The binder covers a surface of the toxin CcdB that runs from the C-terminal helix and tail, across a set of strands, to a loop rich in leucine and methionine. Much of this surface is nonpolar, with an aspartate at one end and an arginine at another edge.

Target sequence: MAQFSVHANPNARSKGEVPYLLDVQSDLMSLLATRVVVPLYRPEGARSQALTRLTPEVRFQGMPLIAMVPEMAGIRGRDLGAAVGELASARKEILQAIDLLLTGF

The starting design is an 82-residue minibinder: MSIEEKIEKLKDAYKEFRRQLFLIYLHAFAQSSILKDAIENGGEEQISEDLAEFIADMTLLGIYFEIVTEEFIKRVKEILGS

Modelled complex:
Amino acid sequence: MAQFSVHANPNARSKGEVPYLLDVQSDLMSLLATRVVVPLYRPEGARSQALTRLTPEVRFQGMPLIAMVPEMAGIRGRDLGAAVGELASARKEILQAIDLLLTGF
Amino acid sequence: MSIEEKIEKLKDAYKEFRRQLFLIYLHAFAQSSILKDAIENGGEEQISEDLAEFIADMTLLGIYFEIVTEEFIKRVKEILGS
């Protein structure tokens, strides 16, 4: 499973608001049973006003989504939905958001 | 290399190190949460299976912690010219 692959959200309750999960797992840690993901939210009008460098907007297959980096979490790999694409083009922006969250710069 | 250039490179090394540490934490927290859920809501078989996965991943995370730390120290020494 490659870093920055995009997966369908397996949770039926949140899928409407969070259609996808972005895999940000390090290649070093590829043998672990878990993966680290960032939820990709559908934008809503009022919530787009709170967009910051911590929650960058990305475009996946023509769809604008918000990468909710502060909600990064580990999930068991076998619970991750099907891979449906990748966002390698957003790698720098996502890593900058993670760095900002963790270091302030 | 100027002191300003060294500081910029050190900041980059520090960001990478912090990122890797946070990933290790999230994996450990995920395995801890999985095992906790099995203890609270599962049966003996589920607890046994999740414990085996916990042990395997926590062992690997210990190894990854050493690798990440050694790479950071090496990078800092190279930047400082030691």

All structures and outcomes described here are computed predictions, and none comes from an experiment.

The binder's first helix supplies most of the interface, reaching from target Phe105 past Val36 and Met72 to Arg76. Its second helix covers the target loop from Leu28 to Ala33 and also reaches Arg76. Mutations are always in the binder, and each mutant is built on and compared with the baseline, the best design so far.

## Mutant 1: positions 18, 23 and 27

Changing arginine 18 to histidine, leucine 23 to methionine and histidine 27 to tyrosine makes predicted affinity fall sharply. In the baseline, Arg18 hydrogen-bonds to the backbone of target Leu102, Leu23 rests on target Met29 and Val36, and His27 hydrogen-bonds to target Gln25 and Thr34. The mutant cannot be placed reliably on the target, so its contacts offer no explanation, and no single mutation can be blamed.

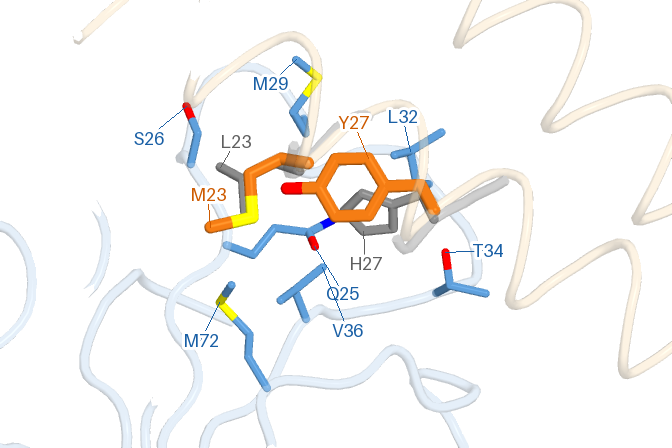
Histidine 27 to tyrosine and leucine 23 to methionine near target Gln25, Met29, Thr34 and Val36, with old side chains gray, new ones orange and target residues blue. The close-ups each come from a single predicted structure, whose polar contacts are dashed; the description keeps to bonds found in a majority of the models.

## Mutant 2: position 30

Alanine 30 to glutamate is predicted to weaken binding greatly. The alanine's methyl group sits against target Gly74, whereas glutamate also touches Thr34 and Ile75. The added contact probably comes at the cost of forcing a charged group into a tight space.

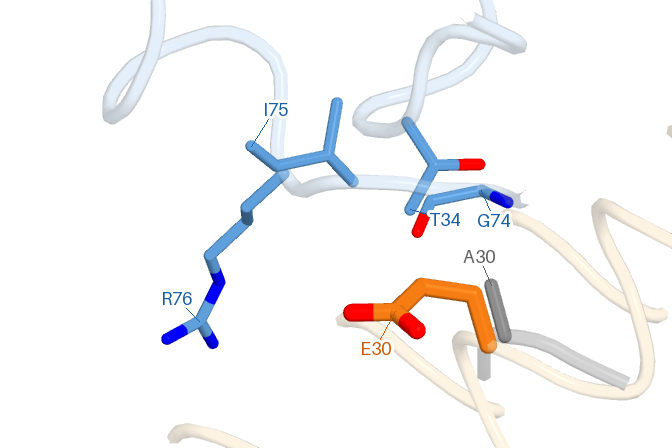
Alanine 30 to glutamate beside target Thr34, Gly74 and Ile75.

## Mutant 3: position 50

With aspartate 50 to glutamate, the design ranks far lower. The longer side chain keeps the salt bridge to target Arg76 and adds one to Arg78, while binder Glu53 switches from Arg76 to Arg78. Having both acids on Arg76 may be preferable, though the contacts do not readily account for so large a loss.

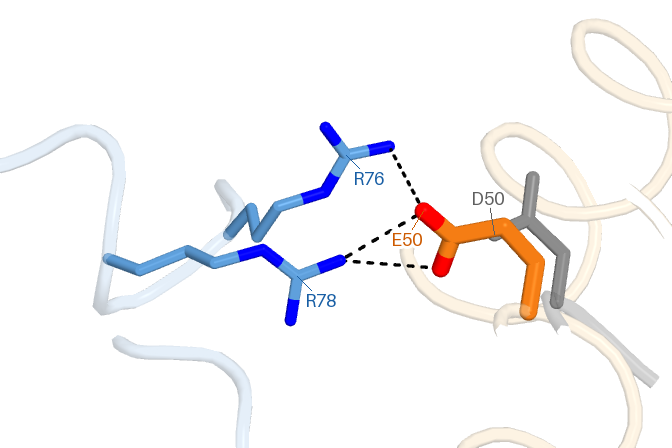
Aspartate 50 to glutamate with target Arg76 and Arg78.

## Mutant 4: position 19

Arginine 19 to tryptophan decreases predicted affinity. Arginine lies against target Leu95 and forms a salt bridge with Asp99. The uncharged indole instead touches target Met72 and Ile98. Binder Lys11 and Tyr14 also lose their contacts with the target's C-terminal end, so the effect extends along the helix.

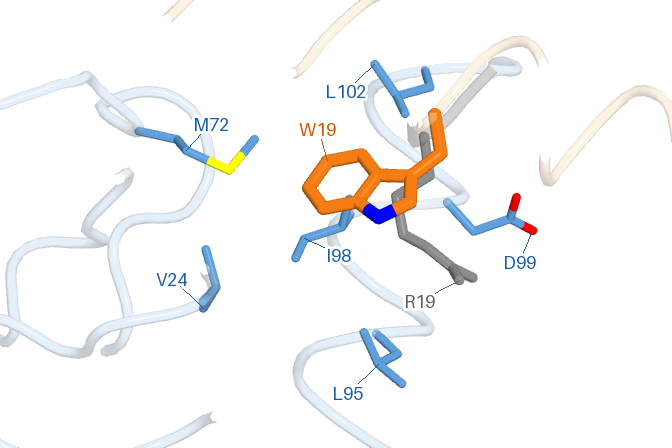
Arginine 19 to tryptophan among target Met72, Leu95, Ile98 and Asp99.

## Mutant 5: position 19

Changing arginine 19 to leucine also ranks lower. Leucine touches target Leu102 but cannot pair with Asp99. Binder Lys15 takes up a salt bridge to that aspartate, apparently without making up the difference, and binder Lys11 and Tyr14 again come away from the target.

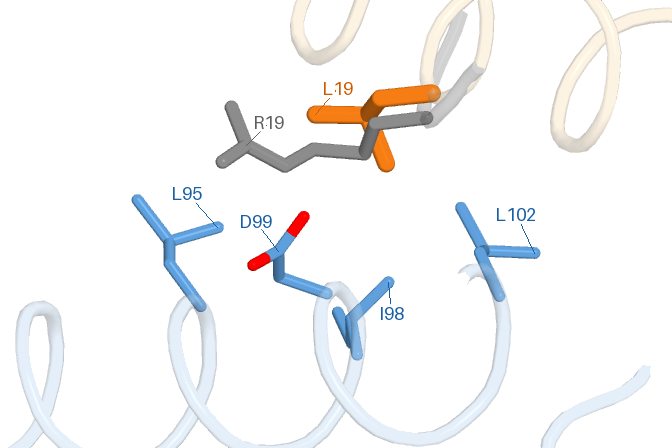
Arginine 19 to leucine near target Leu95, Asp99 and Leu102.

## Mutant 6: position 30

On changing alanine 30 to proline, predicted affinity falls steeply. No dependable model of the complex emerges, so the fate of the contact with target Gly74 is unknown. Proline lacks the amide hydrogen that a helix uses for backbone bonding, and it may distort the main binding helix.

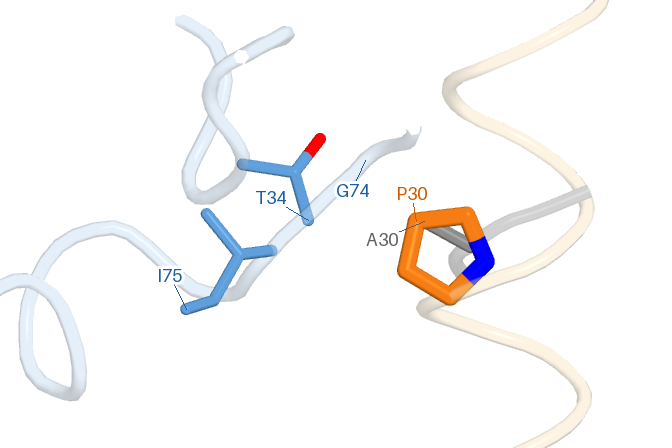
Alanine 30 to proline beside target Thr34, Gly74 and Ile75.

## Mutant 7: position 19

Arginine 19 to histidine is predicted to weaken binding. Histidine, short and mostly neutral, touches target Ile98 and Leu102 without bridging to Asp99. As with tryptophan and leucine, binder Lys11 and Tyr14 lose their contacts, which suggests that the salt bridge from position 19 helps seat this end of the helix.

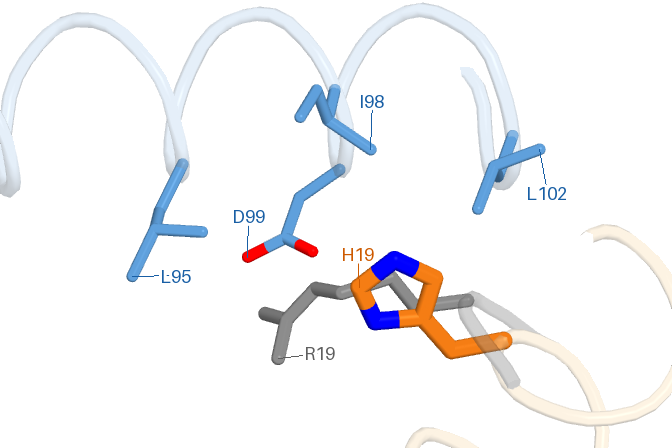
Arginine 19 to histidine near target Ile98, Asp99 and Leu102.

## Mutant 8: position 27

With histidine 27 to asparagine, predicted affinity rises sharply, and this mutant becomes the baseline. Asparagine keeps the hydrogen bonds to target Gln25 and Thr34 and the contact with Leu32, but sheds the ring's packing against Thr34, Arg35 and Val36.

Elsewhere, binder Arg19 gains packing against target Ile98 and Asp99, and binder Gln20 gains a hydrogen bond to target Ser26. A plausible reading is that the compact amide satisfies the same polar partners with less crowding, letting the helix settle against the target.

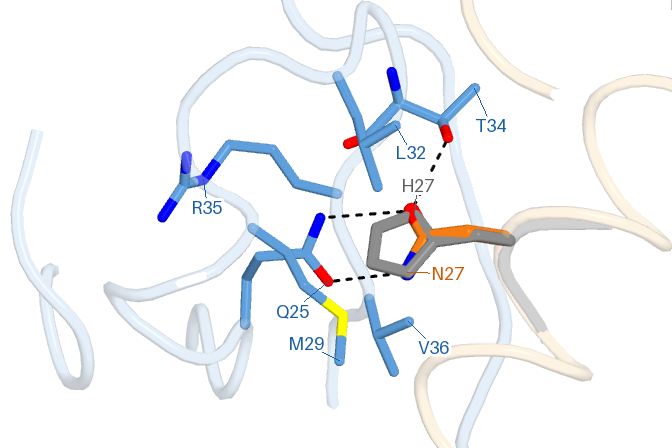
Histidine 27 to asparagine among target Gln25, Leu32, Thr34, Arg35 and Val36.

## Mutant 9: positions 23, 50 and 64

Together, leucine 23 to glutamine, aspartate 50 to glutamate and tyrosine 64 to leucine rank far below the new baseline. Gln23 adds hydrogen bonds to the target backbone at Val24 and Ser26. Leu64 gives up tyrosine's bond to the backbone of target Leu28 and its contact with Leu32. Glu50 again reaches target Arg78 and is the leading suspect, since it is very costly alone in mutant 3.

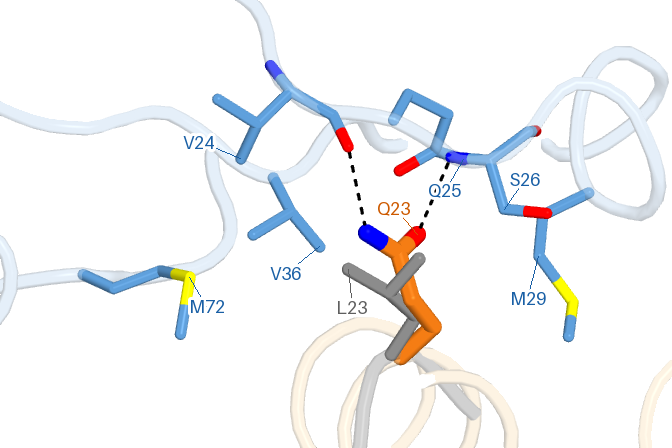
Leucine 23 to glutamine near target Val24, Ser26, Met29 and Val36.

## Mutant 10: position 15

Lysine 15 to arginine leaves predicted affinity about the same, and lysine is retained. Both residues lie against target Asp99 and Phe105 and hydrogen-bond to the Phe105 backbone. Either long, positive side chain seems to suit this acidic end of the target.

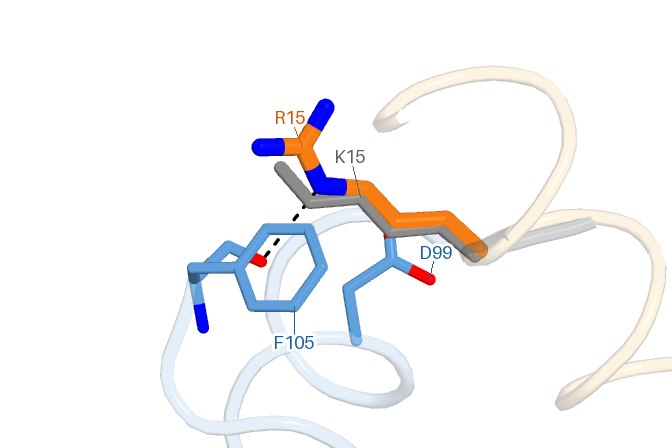
Lysine 15 to arginine with target Asp99 and Phe105.

## Mutant 11: position 23

Leucine 23 to glutamine alone ranks about level with the baseline and is not carried forward. Glutamine preserves leucine's contacts with target Ser26, Met29 and Val36 and hydrogen-bonds to the backbone of Val24 and Ser26. These bonds may only repay the cost of removing water from the amide. The result points to the other mutations as the likely trouble in mutant 9.

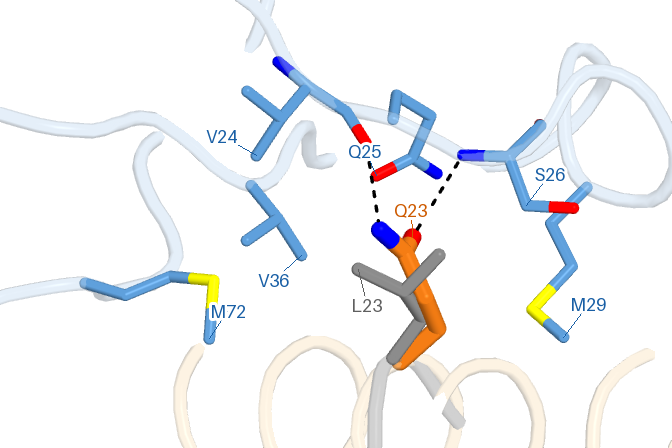
Leucine 23 to glutamine beside target Val24, Gln25, Ser26 and Met29.

## Mutant 12: positions 19, 61 and 67

Combining arginine 19 to lysine, leucine 61 to lysine and isoleucine 67 to leucine greatly decreases predicted affinity. Lys19 keeps the salt bridge to target Asp99. Lys61 still touches target Leu32 but brings a charge to a nonpolar contact, and Leu67 only grazes target Leu28, where isoleucine rests in the baseline. Poorer covering of the loop is a reasonable explanation, though the three effects cannot be separated.

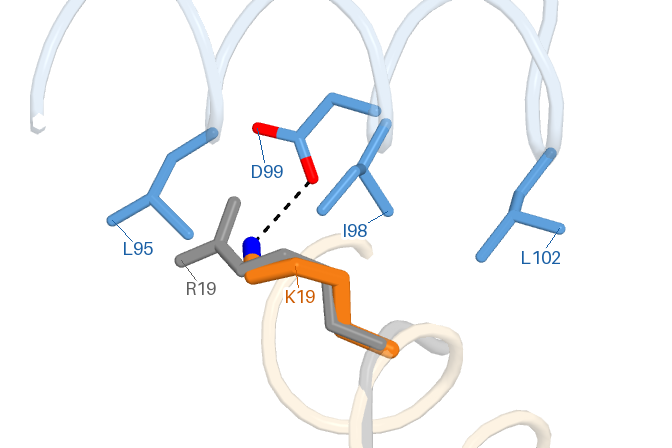
Arginine 19 to lysine near target Leu95, Ile98 and Asp99.

## Mutant 13: positions 22, 23 and 64

Phenylalanine 22 to valine, leucine 23 to glutamine and tyrosine 64 to methionine are together predicted to weaken binding severely. Phenylalanine spans target Met72 and Leu102, while valine reaches only Leu102. Met64 loses both packing and hydrogen bonding to target Leu28. Gln23 makes the same contacts as in mutant 11, where it is neutral, so the loss probably lies at position 22, 64 or both.

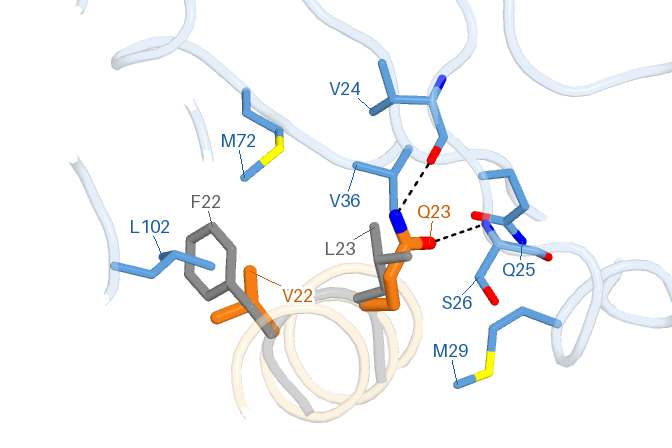
Leucine 23 to glutamine and phenylalanine 22 to valine near target Ser26, Val36, Met72 and Leu102.

## Mutant 14: positions 20, 56 and 64

With glutamine 20 to leucine, alanine 56 to arginine and tyrosine 64 to leucine, predicted affinity increases, and all three join Asn27 in the baseline. Leu20 trades a hydrogen bond to target Ser26 for nonpolar contact with Leu28 and Met29. Arg56 hydrogen-bonds to the backbone of target Leu31, whereas alanine has no consistent partner. Leu64 loses tyrosine's hydrogen bond but still covers target Leu28, Met29 and Leu32.

All three face the same loop, and surrounding its nonpolar side chains while bonding to its backbone may explain the gain. The credit belongs to the combination.

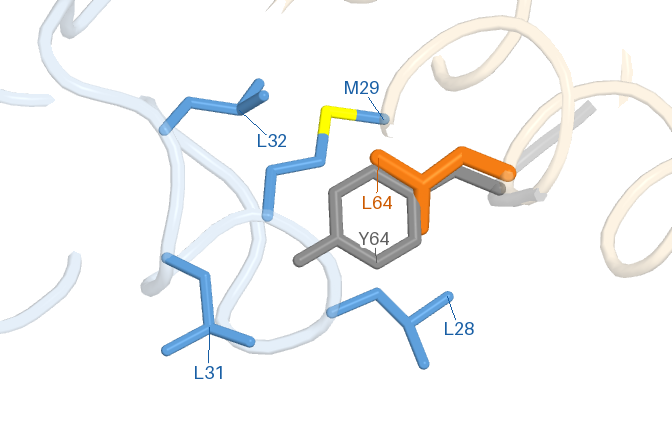
Tyrosine 64 to leucine against target Leu28, Met29, Leu31 and Leu32.

## Mutant 15: positions 22, 31 and 56

The mutant carrying phenylalanine 22 to isoleucine, glutamine 31 to tyrosine and arginine 56 to leucine ranks far lower. Ile22 still touches target Met72 and Leu102, and Tyr31 still touches target Thr34. Leu56, however, loses the bond to target Leu31, while binder Leu60 and Leu64 part from target Leu31 and Leu32, respectively. A looser hold on the loop may contribute, as may the changed shapes at 22 and 31.

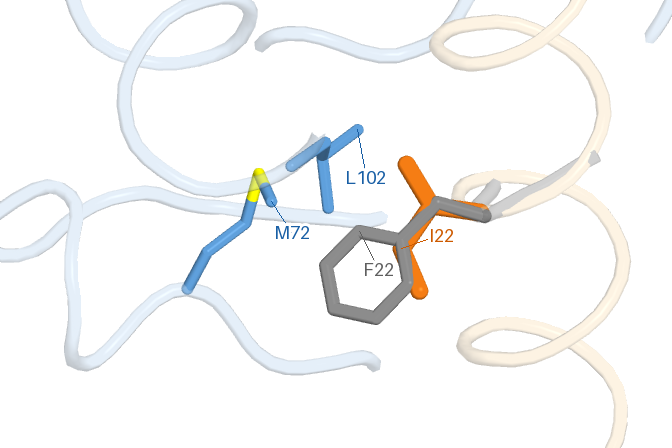
Phenylalanine 22 to isoleucine with target Met72 and Leu102.

## Mutant 16: positions 22, 61 and 64

After phenylalanine 22 to tryptophan, leucine 61 to phenylalanine and leucine 64 to lysine, predicted affinity falls a long way. Trp22 keeps target Met72 and Leu102 as partners, but Phe61 loses target Leu32. Lys64 hydrogen-bonds to the target backbone at Leu28 and Ser30 while giving up packing against Leu28 and Leu32. Uncovering those leucines is a possible cause, as is the extra bulk at 22.

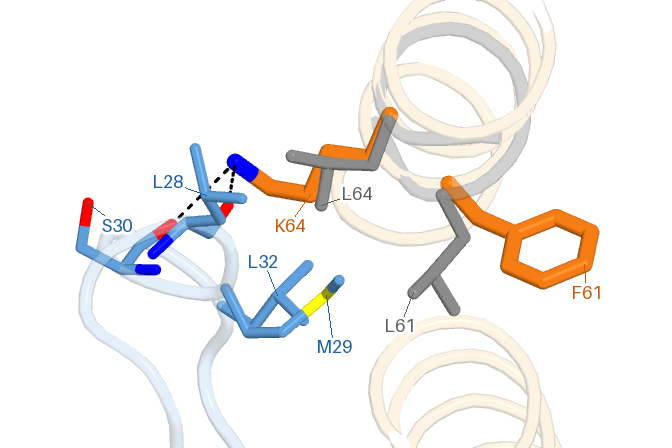
Leucine 64 to lysine and leucine 61 to phenylalanine near target Leu28, Met29, Ser30 and Leu32.

## Mutant 17: positions 27, 34 and 57

Asparagine 27 to serine, isoleucine 34 to glutamine and aspartate 57 to phenylalanine bring a large decrease in predicted affinity. In the baseline, Asn27 bonds to target Gln25 and Thr34, Ile34 leans on target Arg76, and Asp57 bonds to the backbone of target Ala33. Serine may be too short, and a phenyl ring cannot replace aspartate's hydrogen bond, but the modelled complex is too uncertain to confirm either idea.

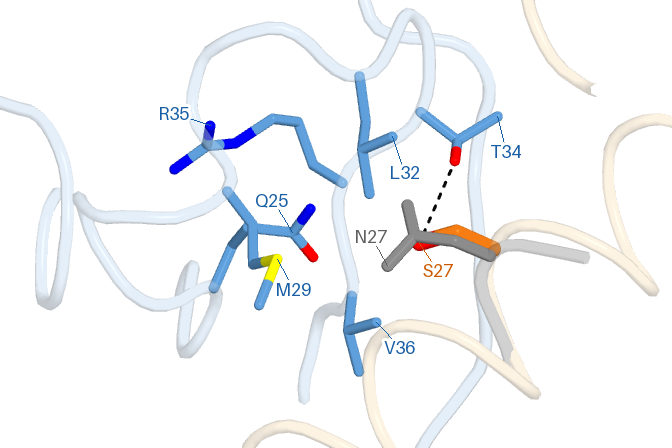
Asparagine 27 to serine among target Gln25, Leu32 and Thr34.

## What the target favors

The best design is mutant 14, which ranks far higher than the start and has a confidently predicted interface. It carries glutamine 20 to leucine, histidine 27 to asparagine, alanine 56 to arginine and tyrosine 64 to leucine.

Final sequence: MSIEEKIEKLKDAYKEFRRLLFLIYLNAFAQSSILKDAIENGGEEQISEDLAEFIRDMTLLGILFEIVTEEFIKRVKEILGS

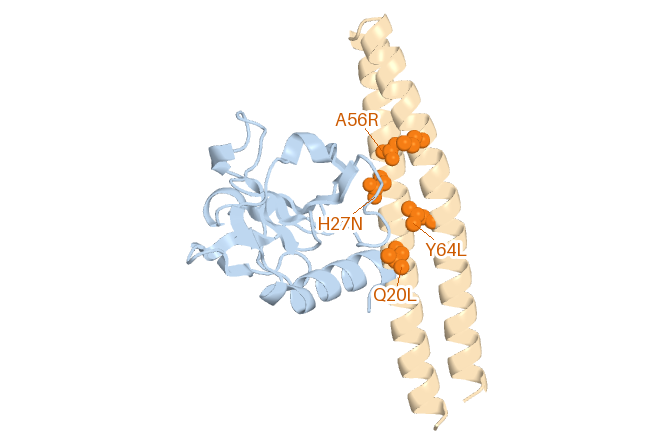
The final complex, with the target pale blue, the binder pale orange and side chains that differ from the start as orange spheres.

At the center of the interface, the predictions favor a compact amide at binder position 27, bonding to target Gln25 and Thr34, and a small alanine at 30 against target Gly74. Toward the target's C terminus they favor binder Arg19 paired with Asp99, and accept lysine or arginine at 15. Binder position 23 takes leucine or glutamine, and Phe22 appears worth keeping, although it is never changed alone.

For the target's nonpolar loop, the favored arrangement has binder leucines at 20, 60, 61 and 64, with Arg56 reaching the loop's backbone, though this evidence comes only from combined mutations. Beside target Arg76, aspartate is favored over glutamate at binder position 50.

The predictions argue against glutamate or proline at 30, uncharged replacements at 19 and, more tentatively, lysine against the loop's leucines. Extra contacts alone are a poor guide, since a mutant can gain hydrogen bonds or salt bridges and rank no higher.